Q: The target is a gamma carbonic anhydrase family protein from Eggerthellaceae: MIIEFKGMRPDIEKAAYIAENATISGDVALGEGSSVWFNAVMRAEVAPITVGALSNVQDHVMLHADYDCPVVIGDRVSIGHGAIVHGATIEDRVIVGMGAIVMNGAVVGEGSIIAAGALVKEGMVVPPYSLVAGVPGVVKKTFEPGQRPQENNDEVYTADALAYAEAPHYPVPAK

The starting design is a 68-residue minibinder: MIEKYRKIIRELKRLERELKRKRAENEGKDPQKNQELRREYYIALAKKKSAERKLKAEIRKEAEKEKQ

Folding the sequences together gives this model.
């Protein structure tokens, strides 16, 4: 469902795939080859949401921009199932683990991994190529570029997005 | 790194002011252009805040090295 709100229309034409049951409202811009998956919600009323090229917003993800806190998602980012990114900056090639929470003003540095269920506190600066885990999240270790796990996760989702864009869709039959 | 971030912050402050001015000049005119300018303004603001936070982190790191 695509919602124009107060004259702000989502800019979605460059995306490779958007699930029909995703909700995208307001000042949202999707980059080339990006994808938005089932039941994801992206709501940008008071500040914009931008998603970079080849990035994926997985099932049940919530992206919400707050006053003076836009959501800025870089290129080749993977935002895992059920994660919440609220008013934060996620730099290129980051992986946000499923069920993680990234709060207003946080900056997650390029190539970092936020572990599943971790809490990135308001205003936290995560260095590049770092693993953050726990509640509250703390940096556990760092990686060399190209040495981190799930290096190609964005490519898997990009391929899946193209396949889903061509897949036949059918309603669940009434009984 | 400290001076690099200070330079980036100065440049983003200039860009933020210019975009704010352009938004005011185009208010009530081209709605699509207004949405684009608004988006650019908030991206510049986010980049500036990110650089400011990184600068604080670098200053803290330098202070800790002096204690060694």
């Amino acid at each position: 469902m695509i919602i124009e709100f107060k004259g702000m229309r989502p800019d979605i034409e460059k995306a490779a795939y958007i699930a029909e049951n995703a909700t995208i409202s307001g000042d949202v811009a999707l980059g080339e080859g990006s994808s938005v998956w089932f039941n994801a919600v992206m709501r940008a009323e008071v500040a914009p949401i931008t998603v970079g090229a080849l990035s994926n917003v997985q099932d049940h993800v919530m992206l919400h921009a707050d006053y003076d806190c836009p959501v800025v998602i870089g290129d080749r980012v993977s935002i895992g199932h059920g994660a919440i990114v609220h008013g934060a900056t996620i730099e290129d090639r980051v992986i946000v683990g499923m069920g993680a929470i990234v709060m207003n003003g946080a900056v997650v540095g390029e190539g970092s991994i936020i572990a599943a269920g971790a809490l990135v506190k308001e205003g936290m600066v995560v260095p590049p190529y770092s693993l953050v885990a726990g509640v509250p999240g703390v940096v556990k270790k760092t990686f060399e570029p190209g040495q981190r796990p799930q290096e190609n996760n964005d490519e898997v989702y990009t391929a899946d997005a193209l396949a889903y864009a061509e897949a036949p869709h059918y309603p669940v039959p009434a009984k | 790194m400290i001076e690099k971030y200070r330079k980036i912050i100065r440049e983003l402050k200039r860009l933020e002011r210019e975009l704010k001015r352009k938004r005011a000049e185009n208010e009530g005119k081209d709605p699509q252009k207004n949405q684009e300018l608004r988006r650019e303004y908030y991206i510049a603001l986010a980049k500036k805040k990110s650089a400011e936070r990184k600068l604080k982190a670098e200053i803290r790191k330098e202070a800790e090295k002096e204690k060694q």

Where do they meet?

A: The binder's second helix lies across target strands and loops, from Asp27, over Pro48 and Pro70, to Glu91, Gly105 and Val125. All structures and binding outcomes here are computed predictions, not measurements.

Q: The first trial is L12Y+R14K+A57V. What do those positions touch?

A: None has a steady target contact beforehand. The set is predicted to be strongly beneficial and becomes the baseline, the design that later swaps build on. Val57 now packs against target Val125, while Tyr12 and Lys14 stay off the interface. That hydrophobic contact probably helps, though the swap is not isolated.

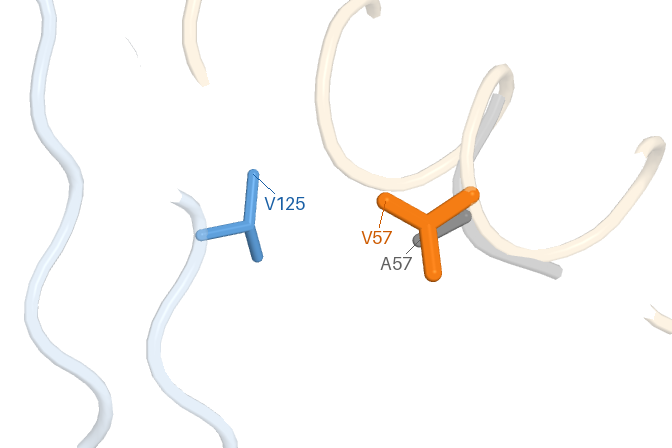
A57V beside target Val125, with the old side chain gray, the new one orange and target residues blue. The close-ups each come from a single predicted structure, whose polar contacts are dashed; some don't hold up in repeat predictions, and the text doesn't count them.

Q: What about K47R+R53Q?

A: Lys47 grazes target Val72, and Arg53 rests on target Gly105, hydrogen bonding to its backbone. The pair is predicted to be deleterious, so the baseline stays. Arg47 still grazes Val72, but Gln53 only brushes target Gly123 and Val125, and binder Leu45 loses its packing on target Asp68. Glutamine may be too short to keep the backbone bond.

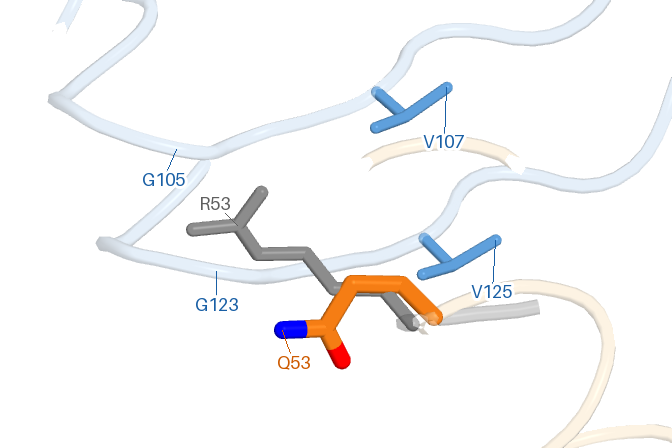
R53Q with target Gly105, Val107, Gly123 and Val125.

Q: And Y42I+R53I?

A: Tyr42 covers target Ala47, Pro48 and Pro70, while Arg53 holds target Gly105. These swaps are predicted to be strongly deleterious. No reliable pose emerges, so the new contacts are unknown. Isoleucine offers neither a ring to lay against prolines nor a side-chain hydrogen bond, and either loss could matter.

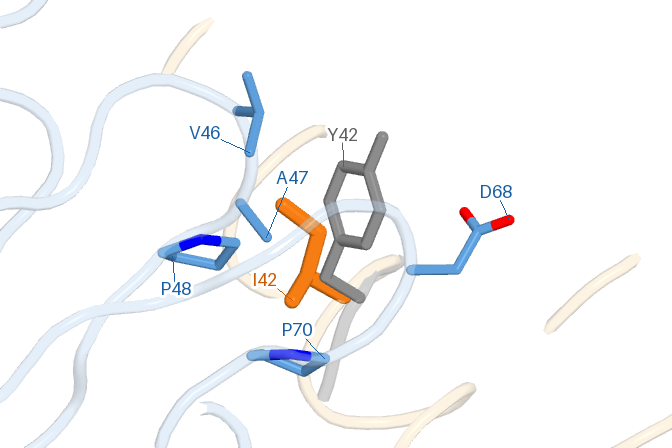
Y42I overlaid on the baseline pose, near target Ala47, Pro48 and Pro70.

Q: How does Q35A+R39E+Y42F+R53H fare?

A: Besides Tyr42 and Arg53, this replaces Gln35, which hydrogen bonds to the target's Asp27 and Arg9 backbone, and Arg39, which forms salt bridges with target Asp11 and Asp27. The predicted effect is strongly deleterious, and the binder's placement is uncertain. Glu39 would plausibly repel those aspartates, but all four swaps share the result.

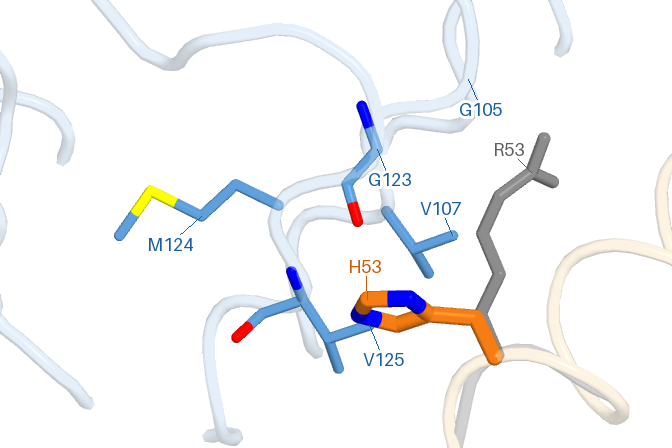
R53H overlaid on the baseline pose, near target Gly105, Gly123 and Val125.

Q: What happens with R39V+S50G+R53I?

A: Ser50 sits against target Val107, with Arg39 at the target's aspartates and Arg53 at its Gly105. The combination is predicted to be strongly deleterious, leaving no dependable structure. Both arginines' polar groups are gone, and glycine may also loosen the helix.

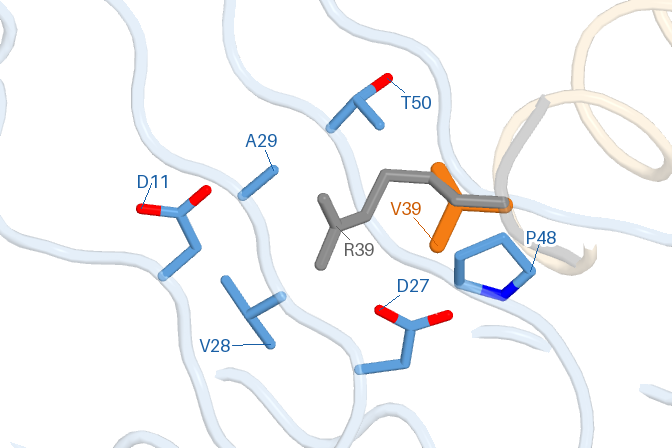
R39V overlaid on the baseline pose, near target Asp11, Asp27 and Pro48.

Q: What does I43V+K67Q do?

A: Ile43 packs against target Thr50, while Lys67 has no lasting target contact. The pair is predicted to be beneficial and joins the baseline. The smaller Val43 only skims Thr50, and Gln67 finds no partner, so the contacts do not explain the gain.

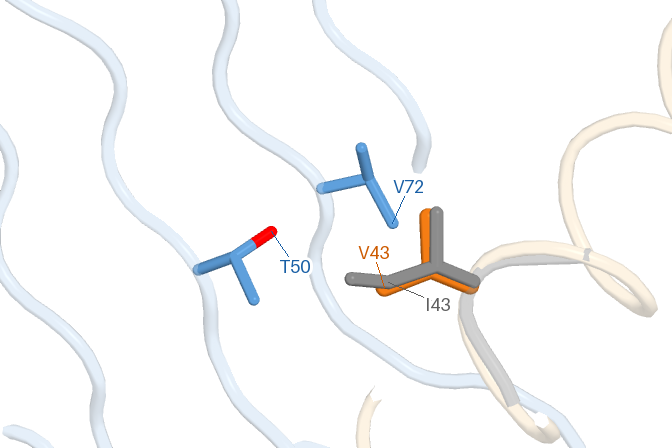
I43V with target Thr50 and Val72.

Q: And L45Q+K49Q?

A: Both old residues lightly touch target Asp68. Replacing them is predicted to be strongly deleterious. The binder adopts a different pose, with Gln45 off the interface and Gln49 grazing target Thr50. Lysine's charge near the aspartate may help orient the helix, though the leucine could matter too.

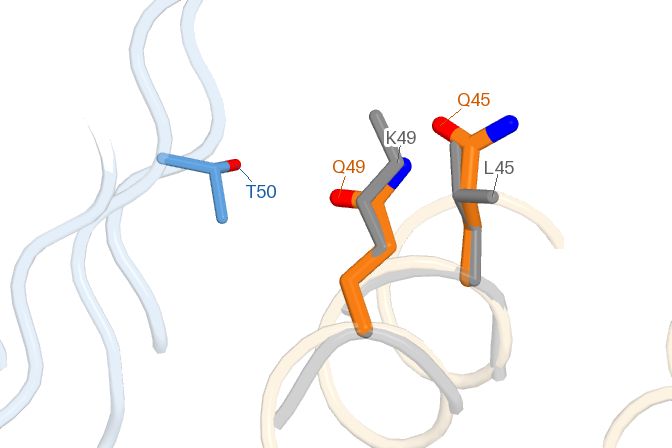
L45Q+K49Q near target Thr50, with the old binder overlaid on the new pose.

Q: How about R23L+Q35R+S50K+E52I?

A: Gln35 nestles by target Met8, Arg9 and Asp27, and Ser50 meets target Val107. Binder Arg23 and Glu52 make no steady contact. This trial is predicted to be strongly deleterious and yields no trustworthy pose. Long, charged side chains may fit poorly at positions 35 and 50.

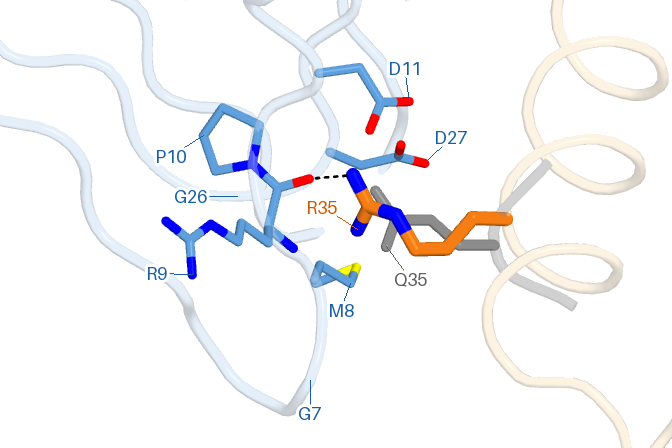
Q35R with target Met8, Arg9, Asp11 and Asp27.

Q: What comes of V43L+S50Q?

A: Val43 skims target Thr50, and Ser50 rests on target Val107. The prediction is strongly deleterious. Leu43 reaches target Val72, and Gln50 hydrogen bonds to target Thr89 while keeping Val107, but binder Gln35 and Arg39 lose packing against target Asp27. The added bulk may shift the helix, gaining local contacts at a cost elsewhere.

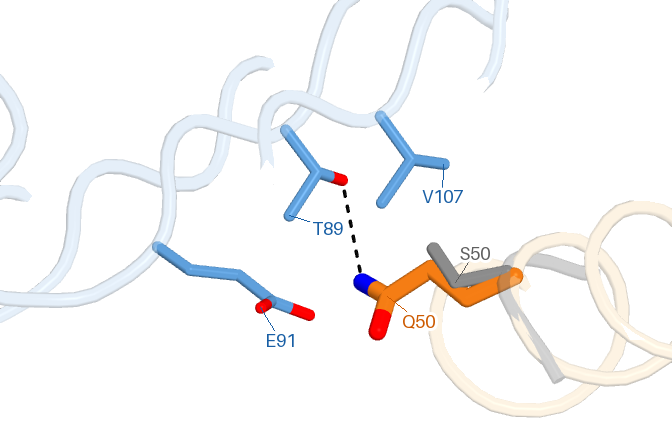
S50Q with target Thr89, Glu91 and Val107.

Q: What about L45Q+K49Q+K56A?

A: This repeats the two swaps beside target Asp68 and replaces Lys56, which has no steady partner. It is predicted to be strongly deleterious, with no clear docking position. The glutamine pair is the likely cause, since it does poorly without K56A too.

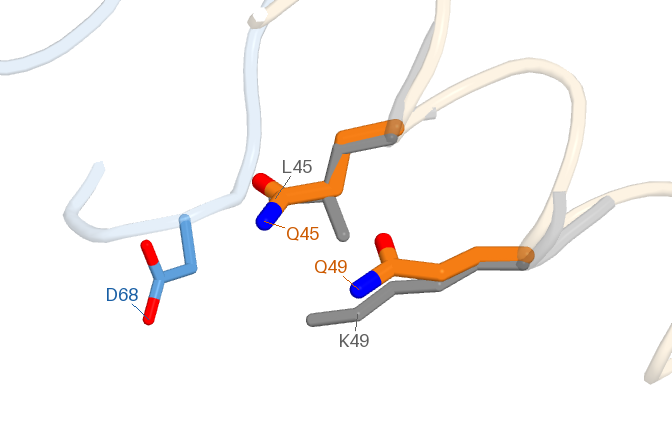
L45Q+K49Q overlaid on the baseline pose, beside target Asp68.

Q: And R38Q+L45V+K49R?

A: Arg38 forms a salt bridge with target Asp27 and hydrogen bonds to the target's Val46 backbone; Leu45 and Lys49 brush target Asp68. Together the swaps are predicted to be strongly deleterious. Gln38 and Val45 hold no steady contacts, and binder Gln35 loses packing on Asp27. Arg49 bonds to the Asp68 backbone, and binder Val43 and Arg53 gain packing, but losing Arg38's bonds probably outweighs these gains.

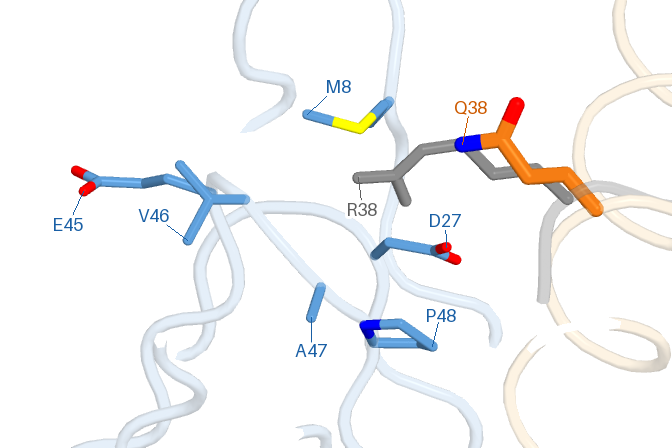
R38Q with target Met8, Asp27, Glu45 and Val46.

Q: How does R39N+R53F+K54H turn out?

A: Arg39 pairs with target Asp11 and Asp27, Arg53 bonds to target Gly105, and Lys54 forms a salt bridge with target Glu91. The set is predicted to be strongly deleterious, and the binder cannot be placed reliably. Removing positive charge at both ends of the interface likely spoils the match to this acidic site.

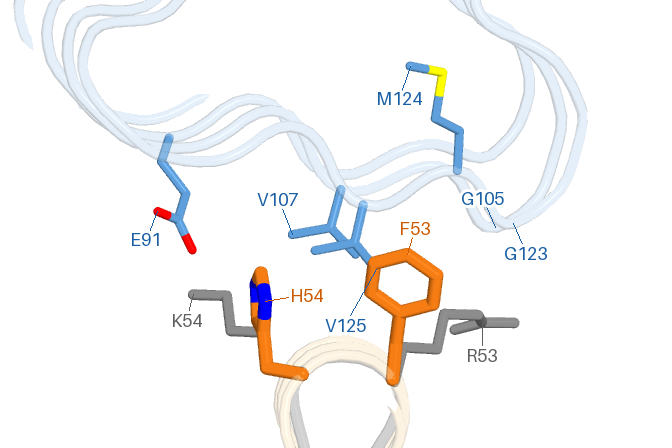
R53F+K54H overlaid on the baseline pose, near target Glu91, Gly105 and Val125.

Q: What of Q35Y+V43R+K49N+R60M?

A: Gln35 bonds to target Arg9 and Asp27, Val43 and Lys49 graze target Thr50 and Asp68 respectively, and Arg60 lies off the interface. The outcome is predicted to be strongly deleterious, without a credible pose. Lost glutamine hydrogen bonds or crowding by Tyr35 and Arg43 could each contribute.

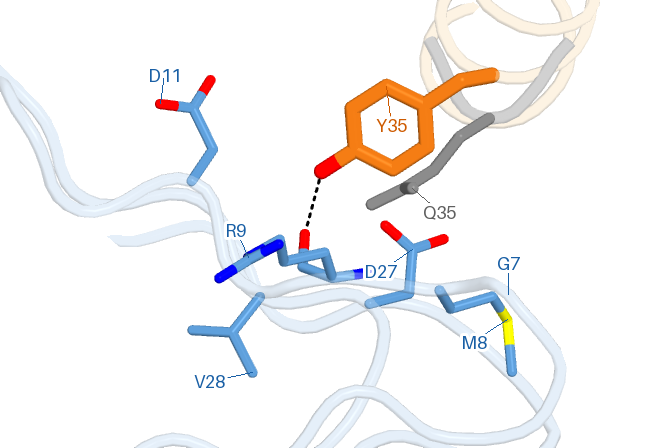
Q35Y with target Met8, Arg9, Asp11 and Asp27.

Q: And R23Y+L45M+E66A?

A: Of these, only Leu45 touches the target, lightly, at its Asp68. The trial is predicted to be deleterious. Met45 packs against target Asp68 and Pro70, the other two remain uninvolved, and binder Arg39 loses packing on target Asp27. That trade may be unfavorable, though the swaps outside the interface could also contribute.

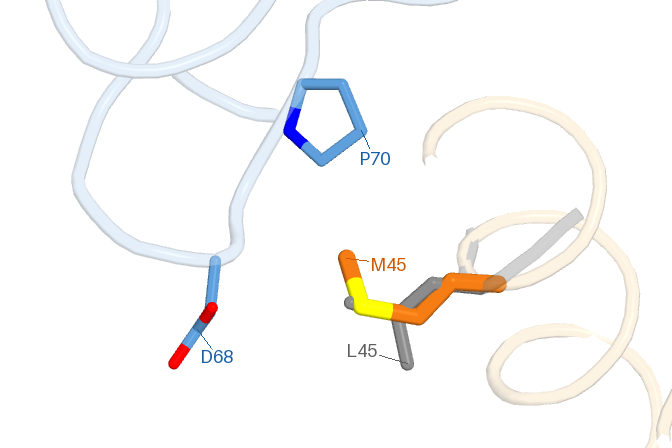
L45M with target Asp68 and Pro70.

Q: What does K48R+S50A+K56A+K65E give?

A: Ser50 lies against target Val107, and the three lysines have no steady target contacts. This set is predicted to be beneficial and becomes the baseline. Ala50 keeps the Val107 contact, and the others stay off the interface. Alanine is small, nonpolar and favors helices, which may suit a spot facing valine, but no single swap can take the credit.

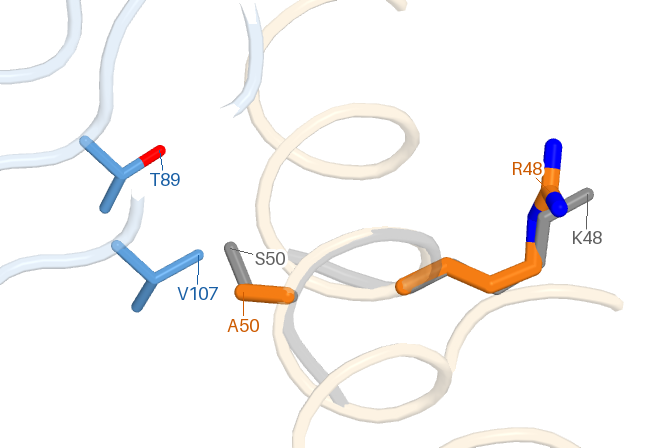
K48R+S50A with target Thr89 and Val107.

Q: How about R39K+K47I?

A: Arg39 bridges target Asp11 and Asp27 while lying on target Ala29, Pro48 and Thr50; Lys47 grazes target Val72. The pair is predicted to be strongly deleterious and is not kept. Lys39 retains the Asp27 salt bridge and those three packing partners but loses Asp11, and Ile47 makes no steady contact. Arginine's broad charged group probably spans both aspartates better, although K47I may share the cost.

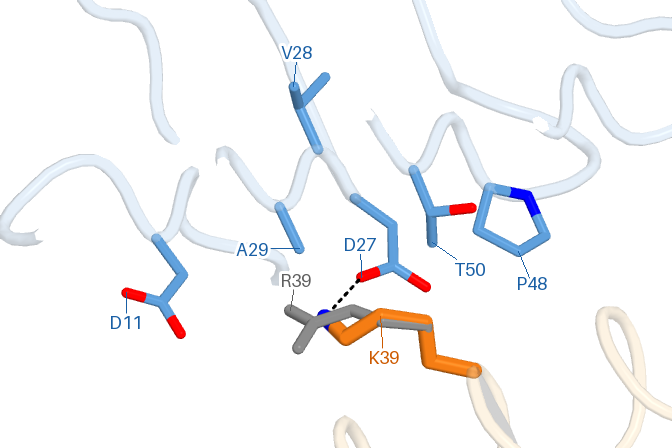
R39K with target Asp11, Asp27, Ala29, Pro48 and Thr50.

Q: Which design comes out best overall?

A: The one carrying L12Y+R14K+I43V+K48R+S50A+K56A+A57V+K65E+K67Q, which has a confidently modelled interface and is predicted to bind far better than the start: MIEKYRKIIREYKKLERELKRKRAENEGKDPQKNQELRREYYVALAKRKAAERKLAVEIRKEAEEEQQ

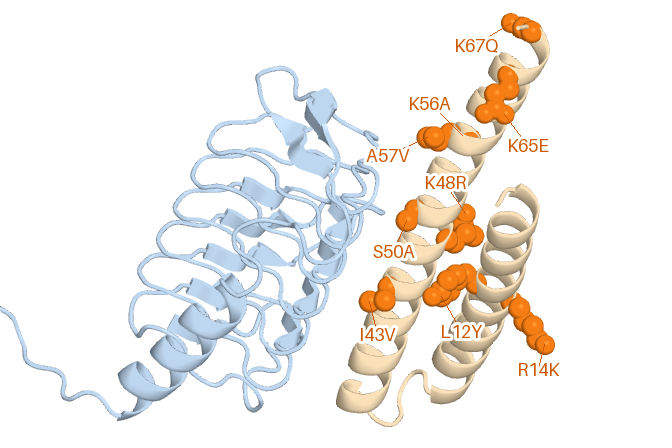
The final complex, with the target pale blue, the binder pale orange and side chains that differ from the start as orange spheres.

Q: What does this target want from a binder?

A: The predictions favor a helix with polar anchors at both ends of the site. At one end, Gln35, Arg38 and Arg39 converge on target Asp27, with Arg39 also reaching target Asp11. At the other, Arg53 bonds to the target's Gly105 backbone, Lys54 pairs with target Glu91, and hydrophobic Val57 meets target Val125. Between them, aromatic Tyr42 and small Ala46 cover the target's proline patch, Lys49 bonds to its Asp68 backbone, and compact Ala50 faces its Val107.

They disfavor sets that replace Gln35, Tyr42 or the anchoring arginines, neutralize Lys49, or add bulk at binder positions 43 and 50. Extra contacts do not appear to pay when packing at target Asp27 suffers. Since every trial combines swaps, these preferences for single positions remain inferences.